# Designing a nanobody against CutA

The target is the divalent-cation tolerance protein CutA from Shewanella.

Target sequence: MQPEYLMVITTCPDHDCAQRIASALVQAKLAACVQIVSPVTSVYHWQEQVCQETEYPLHIKCQAKHYQQLQQELQNLHPYEVPQIVAVPLTYGLPAYFDWIKDTTQP

Starting nanobody, numbered sequentially along the chain: QVQLQESGGGLVQAGGSLRLSCAASGYISSIGWMGWYRQAPGKEREFVAAIYRNGYTRYADSVKGRFTISRDNAKNTVYLQMNSLKPEDTAVYYCAAARGGRLQPDYWGQGTQVTVSS

Predicted starting complex, target first:
């Protein structure tokens, strides 16, 4: 079954960037809600070293049918050339909450 | 691979202004952001400002409203306009750059001294 609703995840270099992107996606009616999450430590390999960075995650609630348009706008706004942009399906949820997502996302 | 050359440091009175420049050469097409760090005597190197390829700018809280970072793409040069300088801004200023848009610098300049007298 294909999901109707998604949570899209990206990470930002600072809180101001996270706020700018969150506001833009909601104003464009691509996202119903964007949560700016407490900062995380990203641990990863880069140039044969293990690196750590502080990043600010966004949890973006949207309809799956708008994902491609949302991804494009997110890429346009994001300062990284290859940002993390991944989606998880919202398999179960309160029906009224899903109805709200649908009613509020009409880009 | 990427070379960074700073210029524009010097001595200035409190309340004054300076403009720092950093010219990049080499494999500059891979650079995701350029920016500035600074290090005062006896302190750790700290972030000051950065400008990303798409034009997004980021500042340390201590310099917001006083410093402005900008870029001249034709010259592969970034500028740091420092206004309303305070003695606390006295430091060696290092140009920095990173590939792939990561926060950690891959490249450093040699540094330029900025001294703000009271």
């Amino acid at each position: 079954m294909q999901p109707e609703y998604l949570m899209v995840i990206t990470t930002c270099p600072d809180h101001d960037c996270a706020q700018r992107i969150a506001s833009a996606l909601v104003q464009a009616k691509l996202a119903a809600c964007v949560q700016i999450v407490s900062p995380v430590t990203s641990v990863y390999h880069w140039q044969e070293q293990v690196c750590q960075e502080t990043e600010y995650p966004l949890h973006i609630k949207c309809q799956a049918k708008h994902y491609q348009q949302l991804q494009q706008e997110l890429q346009n706004l994001h300062p990284y050339e290859v940002p993390q942009i991944v989606a998880v399906p919202l398999t179960y949820g309160l029906p009224a909450y899903f109805d709200w997502i649908k009613d509020t996302t009409q880009p | 691979q990427v070379q960074l050359q700073e210029s524009g440091g010097g001595l200035v009175q409190a309340g004054g202004s300076l403009r720092l420049s950093c010219a990049a050469s080499g494999y500059i097409s891979s650079i995701g952001w350029m920016g500035w760090y600074r290090q005062a005597p006896g302190k750790e190197r700290e972030f000051v400002a950065a400008i990303y390829r798409n034009g997004y700018t980021r500042y340390a809280d201590s310099v917001k409203g006083r410093f402005t970072i900008s870029r001249d793409n034709a010259k592969n040069t970034v500028y740091l306009q420092m206004n309303s300088l305070k003695p606390e801004d006295t430091a060696v200023y290092y140009c920095a750059a990173a590939r792939g848009g990561r926060l950690q610098p891959d490249y450093w300049g040699q540094g330029t001294q900025v001294t703000v007298s009271s």

Nothing here is measured at the bench: structures and outcomes alike are computed.

## 1. R102G

We begin in the nanobody's CDR3, where R102 rests against the target's Y44, and we replace it with glycine. This mutant comes out behind the starting design in the prediction, with no reliable placement on CutA. Glycine probably costs both the side-chain contact and some loop stiffness. The starting design remains our baseline.

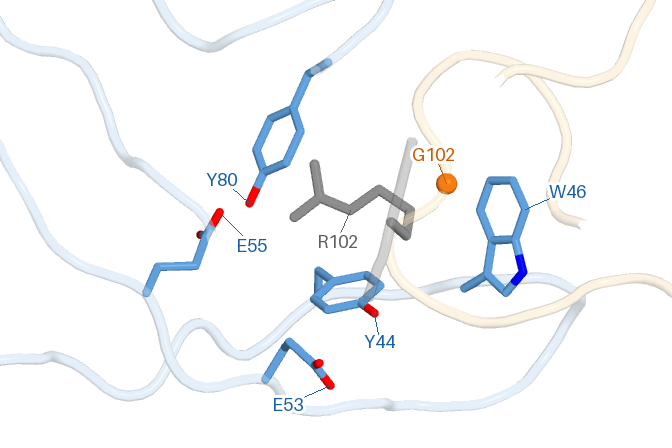
R102G, with the old side chain in gray, the new residue in orange, and target residues including Y44 and W46 in blue. These views use one predicted model apiece and draw its polar contacts as dashes; some don't hold up in repeat predictions, and the text doesn't count them.

## 2. Y52F and Y56Q

Now we turn to CDR2. Y52 lies against the target's P79 and Y80. Y56 packs against target C17, R20 and P79, and hydrogen-bonds to D14 and the C17 backbone. With phenylalanine at 52 and glutamine at 56, the prediction puts the mutant far behind, and its pose is uncertain. We lose a hydroxyl at one site and a whole tyrosine ring at the other, so we cannot divide the blame.

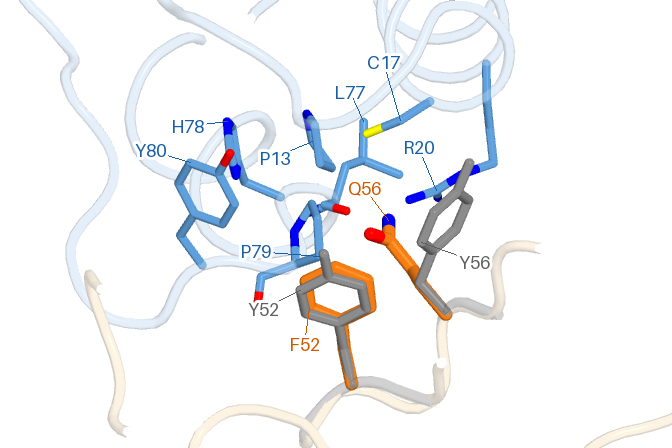
Y52F and Y56Q laid onto the earlier pose, with target C17, R20, P79 and Y80.

## 3. I28T and L103K

I28, in CDR1, has no lasting contact with CutA. L103, in CDR3, packs against target P13 and E53, and its backbone hydrogen-bonds to E53.

The pair comes out ahead in the prediction and becomes the baseline. K103 keeps leucine's contacts and adds hydrogen bonds to the target backbone at P13 and T54, while T28 stays off the interface. Lysine looks like the contributor, since its carbon stem can pack while its amine reaches backbone oxygens, but neither substitution is tested alone.

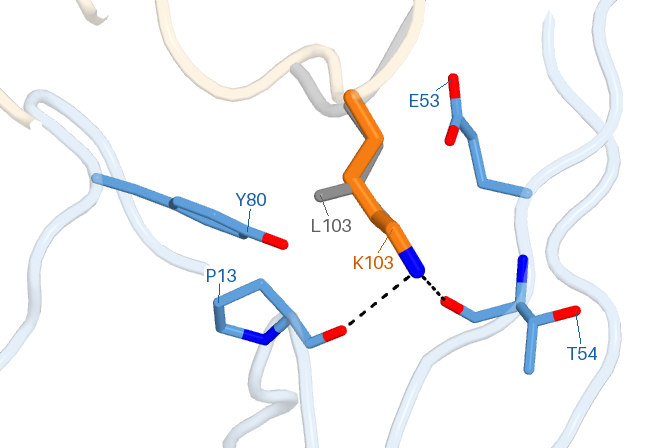
L103K beside target P13, E53 and T54.

## 4. R102L

In our new baseline, R102 leans on the target's W46. What about leucine here? It lands behind in the prediction, so arginine stays. Yet L102 packs against target Y44 and W46, and the nanobody's D106 gains contacts with W46 and Q47. Those contacts don't explain the setback. Perhaps positive charge matters near the target's acidic E53, and glycine and leucine both lack it.

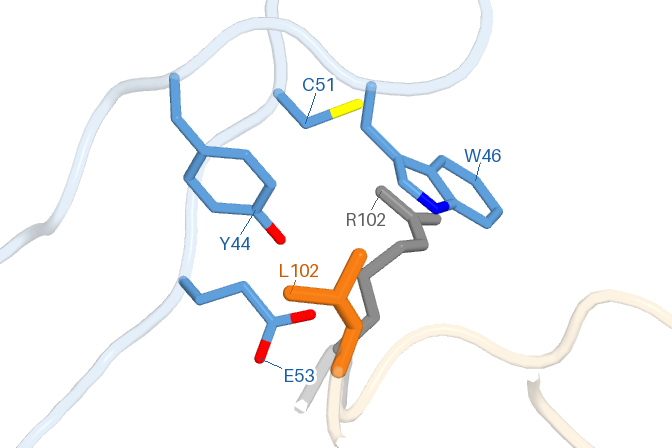
R102L with target Y44, W46 and E53.

## 5. Y56M and G101I

Y56 is hydrogen-bonded to target D14 and C17 and also packs against R20 and P79, whereas G101, in CDR3, only grazes target Y80. With methionine and isoleucine in their places, the mutant falls far behind in the prediction and has no dependable pose. Methionine cannot reproduce tyrosine's hydrogen bonding, and isoleucine may crowd the loop; either could be responsible.

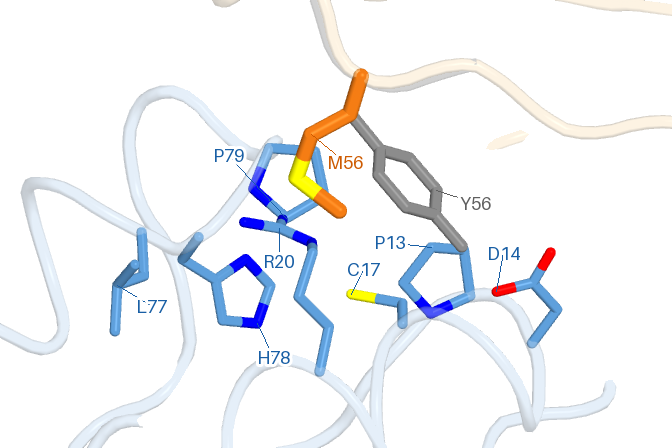
Y56M laid onto the earlier pose, with target D14, C17, R20 and P79.

## 6. Y56F

Here we remove only the hydroxyl from Y56, the residue that hydrogen-bonds to target D14 and the C17 backbone. The predicted result is far behind the baseline, without a convincing docked position. Phenylalanine keeps the ring, so we can infer that packing alone is insufficient here. The site seems to need a hydrogen-bonding group at the ring's tip.

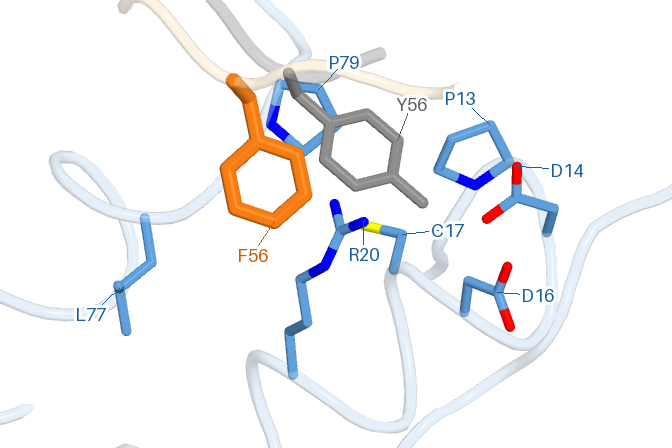
Y56F among target D14, C17, R20 and P79.

## 7. Y52D

Y52 currently covers target P13, P79 and Y80, and we exchange it for aspartate alone. This comes out far behind in the prediction, with no trustworthy pose. Proline and tyrosine rings make good partners for an aromatic face. A short, charged side chain probably leaves that surface uncovered and is costly to bury.

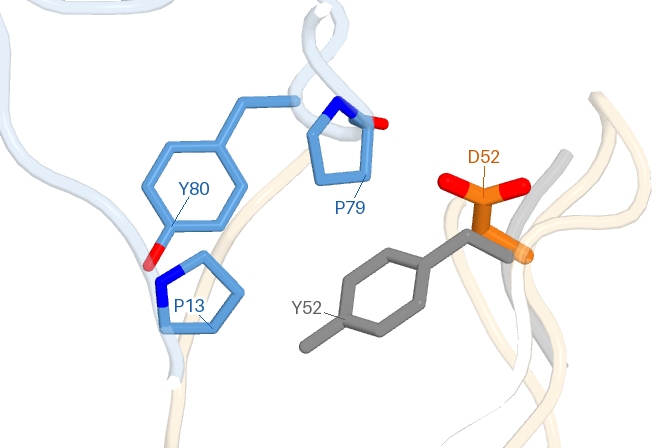
Y52D laid onto the earlier pose, with target P13, P79 and Y80.

## 8. Y56F and G101E

Phenylalanine again replaces Y56, the partner of target D14 and C17, and glutamate replaces G101, which skims target Y80. The prediction leaves this mutant far behind and cannot place it reliably. Y56F does that by itself, so we learn little about glutamate, except that it offers no rescue.

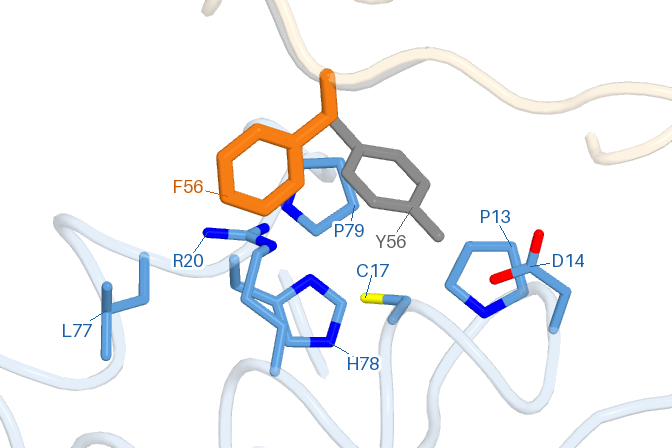
Y56F laid onto the earlier pose, with target D14, C17 and P79.

## 9. R53K and T57L

Both substitutions are in CDR2. R53 now just brushes the target's E81, and T57 has no persistent target contact.

Together they come out ahead in the prediction, and we carry both forward. K53 forms a salt bridge with E81, while L57 remains out of contact. Elsewhere, the nanobody's Q104 packs against target E53 and its D106 hydrogen-bonds to Q47, though its R58 loses P13. A better-placed positive charge is a plausible reason, but leucine could also help indirectly.

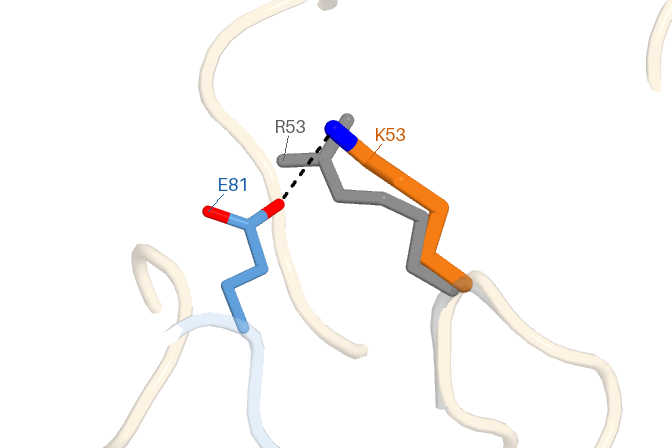
R53K next to target E81.

## 10. Y56E and D106L

We put glutamate in place of Y56, which meets target D14, C17, R20 and P79. We also put leucine in place of CDR3's D106, which touches target W46 and hydrogen-bonds to Q47. The mutant ends up far behind in the prediction, its pose unresolved. Glutamate could repel D14, and leucine's side chain cannot hydrogen-bond, but we cannot separate these effects.

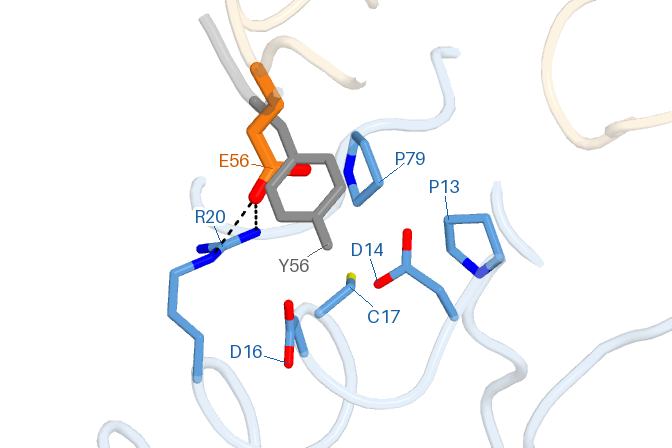
Y56E with target D14, D16, C17 and R20.

## 11. K103M and Q104Y

K103 hydrogen-bonds to the target backbone at P13 and T54 and packs against P13 and E53; its neighbor Q104 also lies against E53. With methionine and tyrosine, we come out behind in the prediction. M103 only grazes target Y44 and E53, while Y104 packs along C51, Q52 and E53 and hydrogen-bonds to the Q52 backbone. The new packing may not repay the loss of lysine's amine, and the baseline stands.

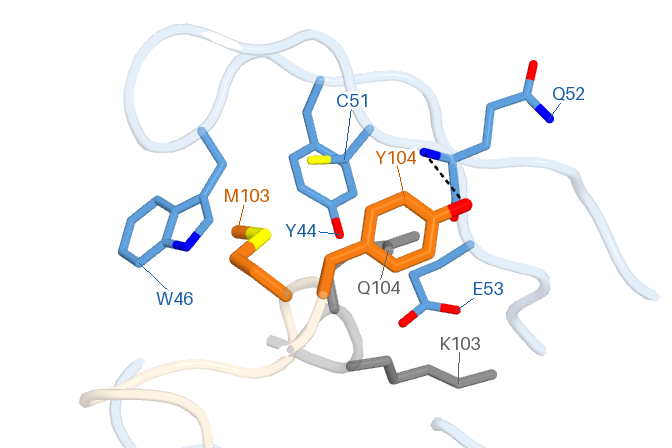
K103M and Q104Y, with the old binder laid onto the new pose, near target Y44, C51, Q52 and E53.

## 12. Y52N and G101N

Asparagine replaces both Y52, which sits against target P79 and Y80, and G101, which lightly touches Y80 and E81. In the prediction this pair trails far behind, and no firm pose emerges. Asparagine is neutral, but like aspartate it is probably too small and polar to cover those rings. The substitution at 101 may contribute too.

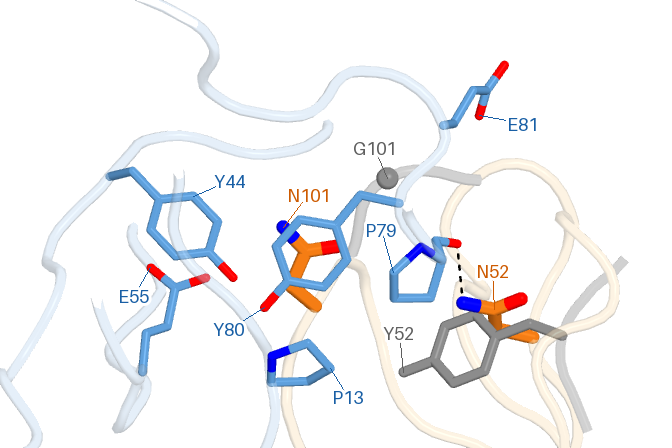
Y52N and G101N with target P79, Y80 and E81.

## 13. Y52L and Y56D

Leucine takes over from Y52 against target P79 and Y80, and aspartate from Y56 beside D14 and C17. Where does that leave us? Far behind in the prediction, with an uncertain placement. Since even removing the Y56 hydroxyl is so costly, aspartate could account for this, and we cannot judge leucine separately.

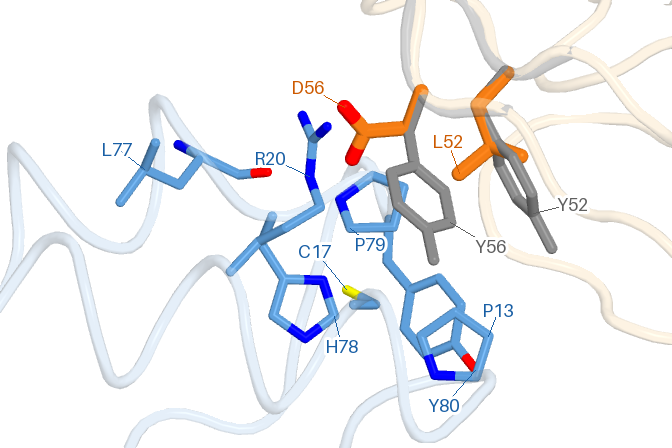
Y52L and Y56D laid onto the earlier pose, with target C17, R20, P79 and Y80.

## 14. A98S

A98, near the base of CDR3, makes no regular contact with CutA, and serine adds just a hydroxyl. This mutant comes out far ahead in the prediction and becomes the baseline.

S98 itself only skims the target's W46. The larger changes are elsewhere: the nanobody's R102 leaves W46, packs against target Y80 and forms a salt bridge with E55. Its R58 regains target P13, while its Q104 stops packing against E53. Serine's own contact hardly explains the gain, so it may act by settling the loop into a better shape.

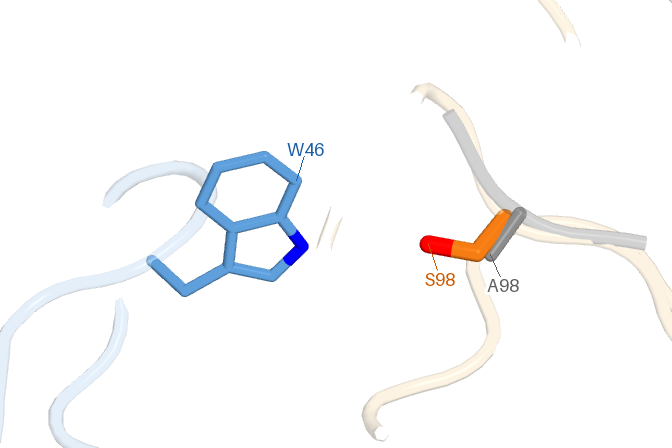
A98S near target W46.

## 15. G32P

G32, in CDR1, is in marginal contact with the target's E81, and we try proline. The prediction places it behind, so we keep glycine. P32 does pack against E81, and the nanobody's D106 gains packing on target Q47, but its R58 loses D14. That loss, or proline's constraint on the backbone, may outweigh the gains.

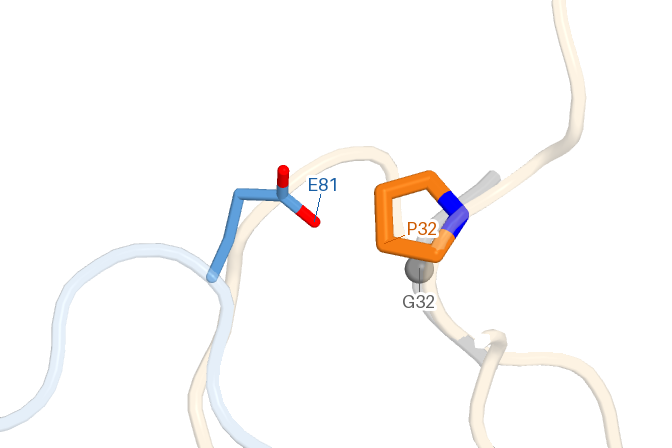
G32P beside target E81.

## 16. K53R and K103H

K53, salt-bridged to target E81, returns to arginine. K103, which reaches the target backbone at P13 and T54, becomes histidine.

This combination comes out far behind in the prediction. R53 keeps the salt bridge, H103 still engages target P13 and E53, and the nanobody's D106 gains packing on Q47. But the hydrogen bond to T54 is gone. Histidine, shorter and mostly uncharged, is the likelier culprit, although these modest changes neither isolate it nor fully explain so large a drop.

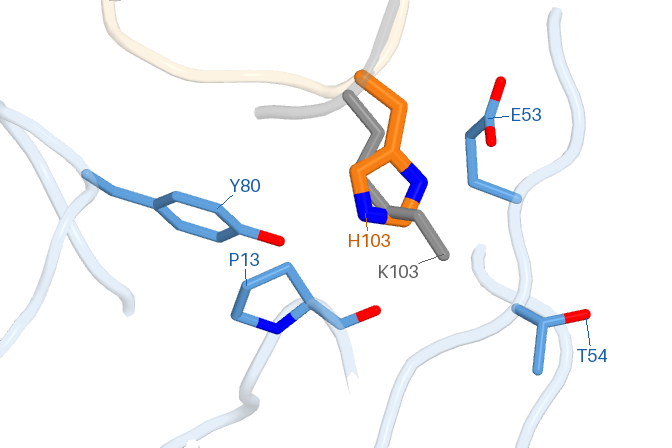
K103H with target P13, E53 and T54.

## 17. Y52R and R102L

Y52 packs against target P79 and Y80. R102 now touches target Y44 and Y80 and forms salt bridges with E53 and E55. Substituting arginine and leucine, respectively, sends the mutant far behind in the prediction, with no credible pose. Each position has already fared poorly when changed alone, and losing the ring and the salt bridges probably both matter.

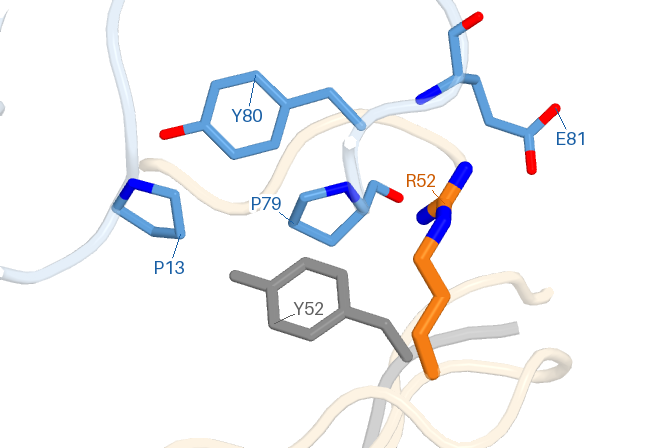
Y52R laid onto the earlier pose, with target P79, Y80 and E81.

## 18. R58K

R58, in CDR2, lies against target P13 and D14, and lysine preserves its charge. The mutant comes out far behind in the prediction, without a dependable pose, and the baseline is unchanged. Charge alone seems insufficient: arginine's broad, flat guanidinium group may cover this surface in a way lysine cannot.

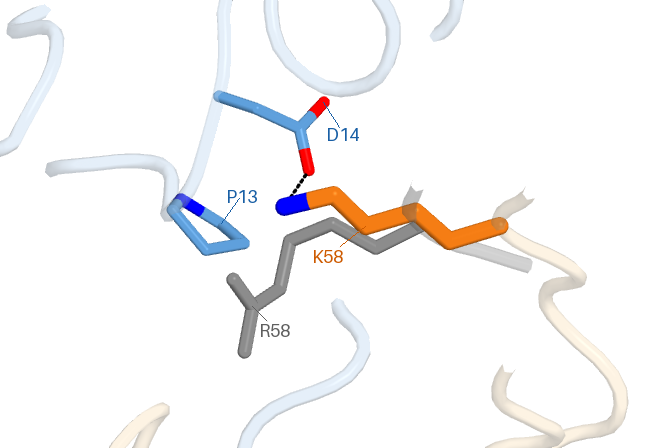
R58K with target P13 and D14.

## What CutA wants from a binder

Our best design is mutant 14, carrying I28T, R53K, T57L, A98S and L103K. It comes out far ahead of the start in the prediction, with a confidently modelled interface.

Final nanobody sequence: QVQLQESGGGLVQAGGSLRLSCAASGYTSSIGWMGWYRQAPGKEREFVAAIYKNGYLRYADSVKGRFTISRDNAKNTVYLQMNSLKPEDTAVYYCAASRGGRKQPDYWGQGTQVTVSS

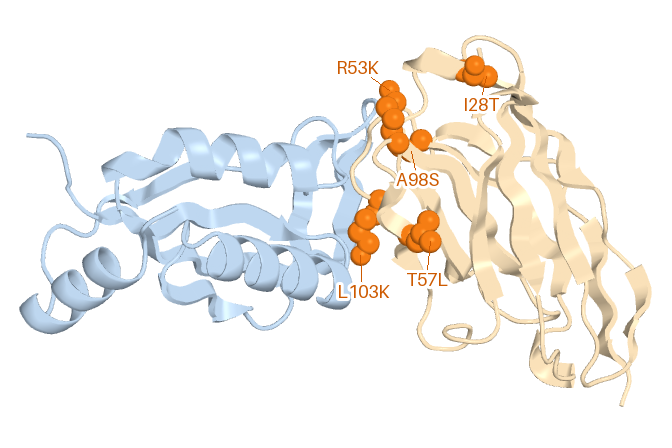
The final complex, with the target in pale blue, the binder in pale orange, and side chains that differ from the start as orange spheres.

In CDR2, the predictions favor Y52 over the target's P79 and Y80, Y56 with its hydroxyl at target D14 and C17, and arginine at 58 against target P13 and D14. K53 supplies a positive charge for target E81. The nanobody's N54 hydrogen-bonds to the target backbone at L77 and H78, and its framework K64 pairs with target D16, though neither is varied here.

In CDR3, they favor long, positive side chains: R102 for the target's E53 and E55 and neighboring tyrosines, and K103 for the target backbone at P13 and T54. They also favor serine at 98, apparently for the loop's shape. The nanobody's R99, Q104 and D106 add hydrogen bonds to target Q47, E53 and W46, respectively.

The predictions argue against replacing Y52 or Y56, exchanging R58 for lysine, removing the charge at 102 or 103, and putting proline at 32. Extra packing alone does not reliably help; what this surface appears to reward is packing combined with well-placed polar groups.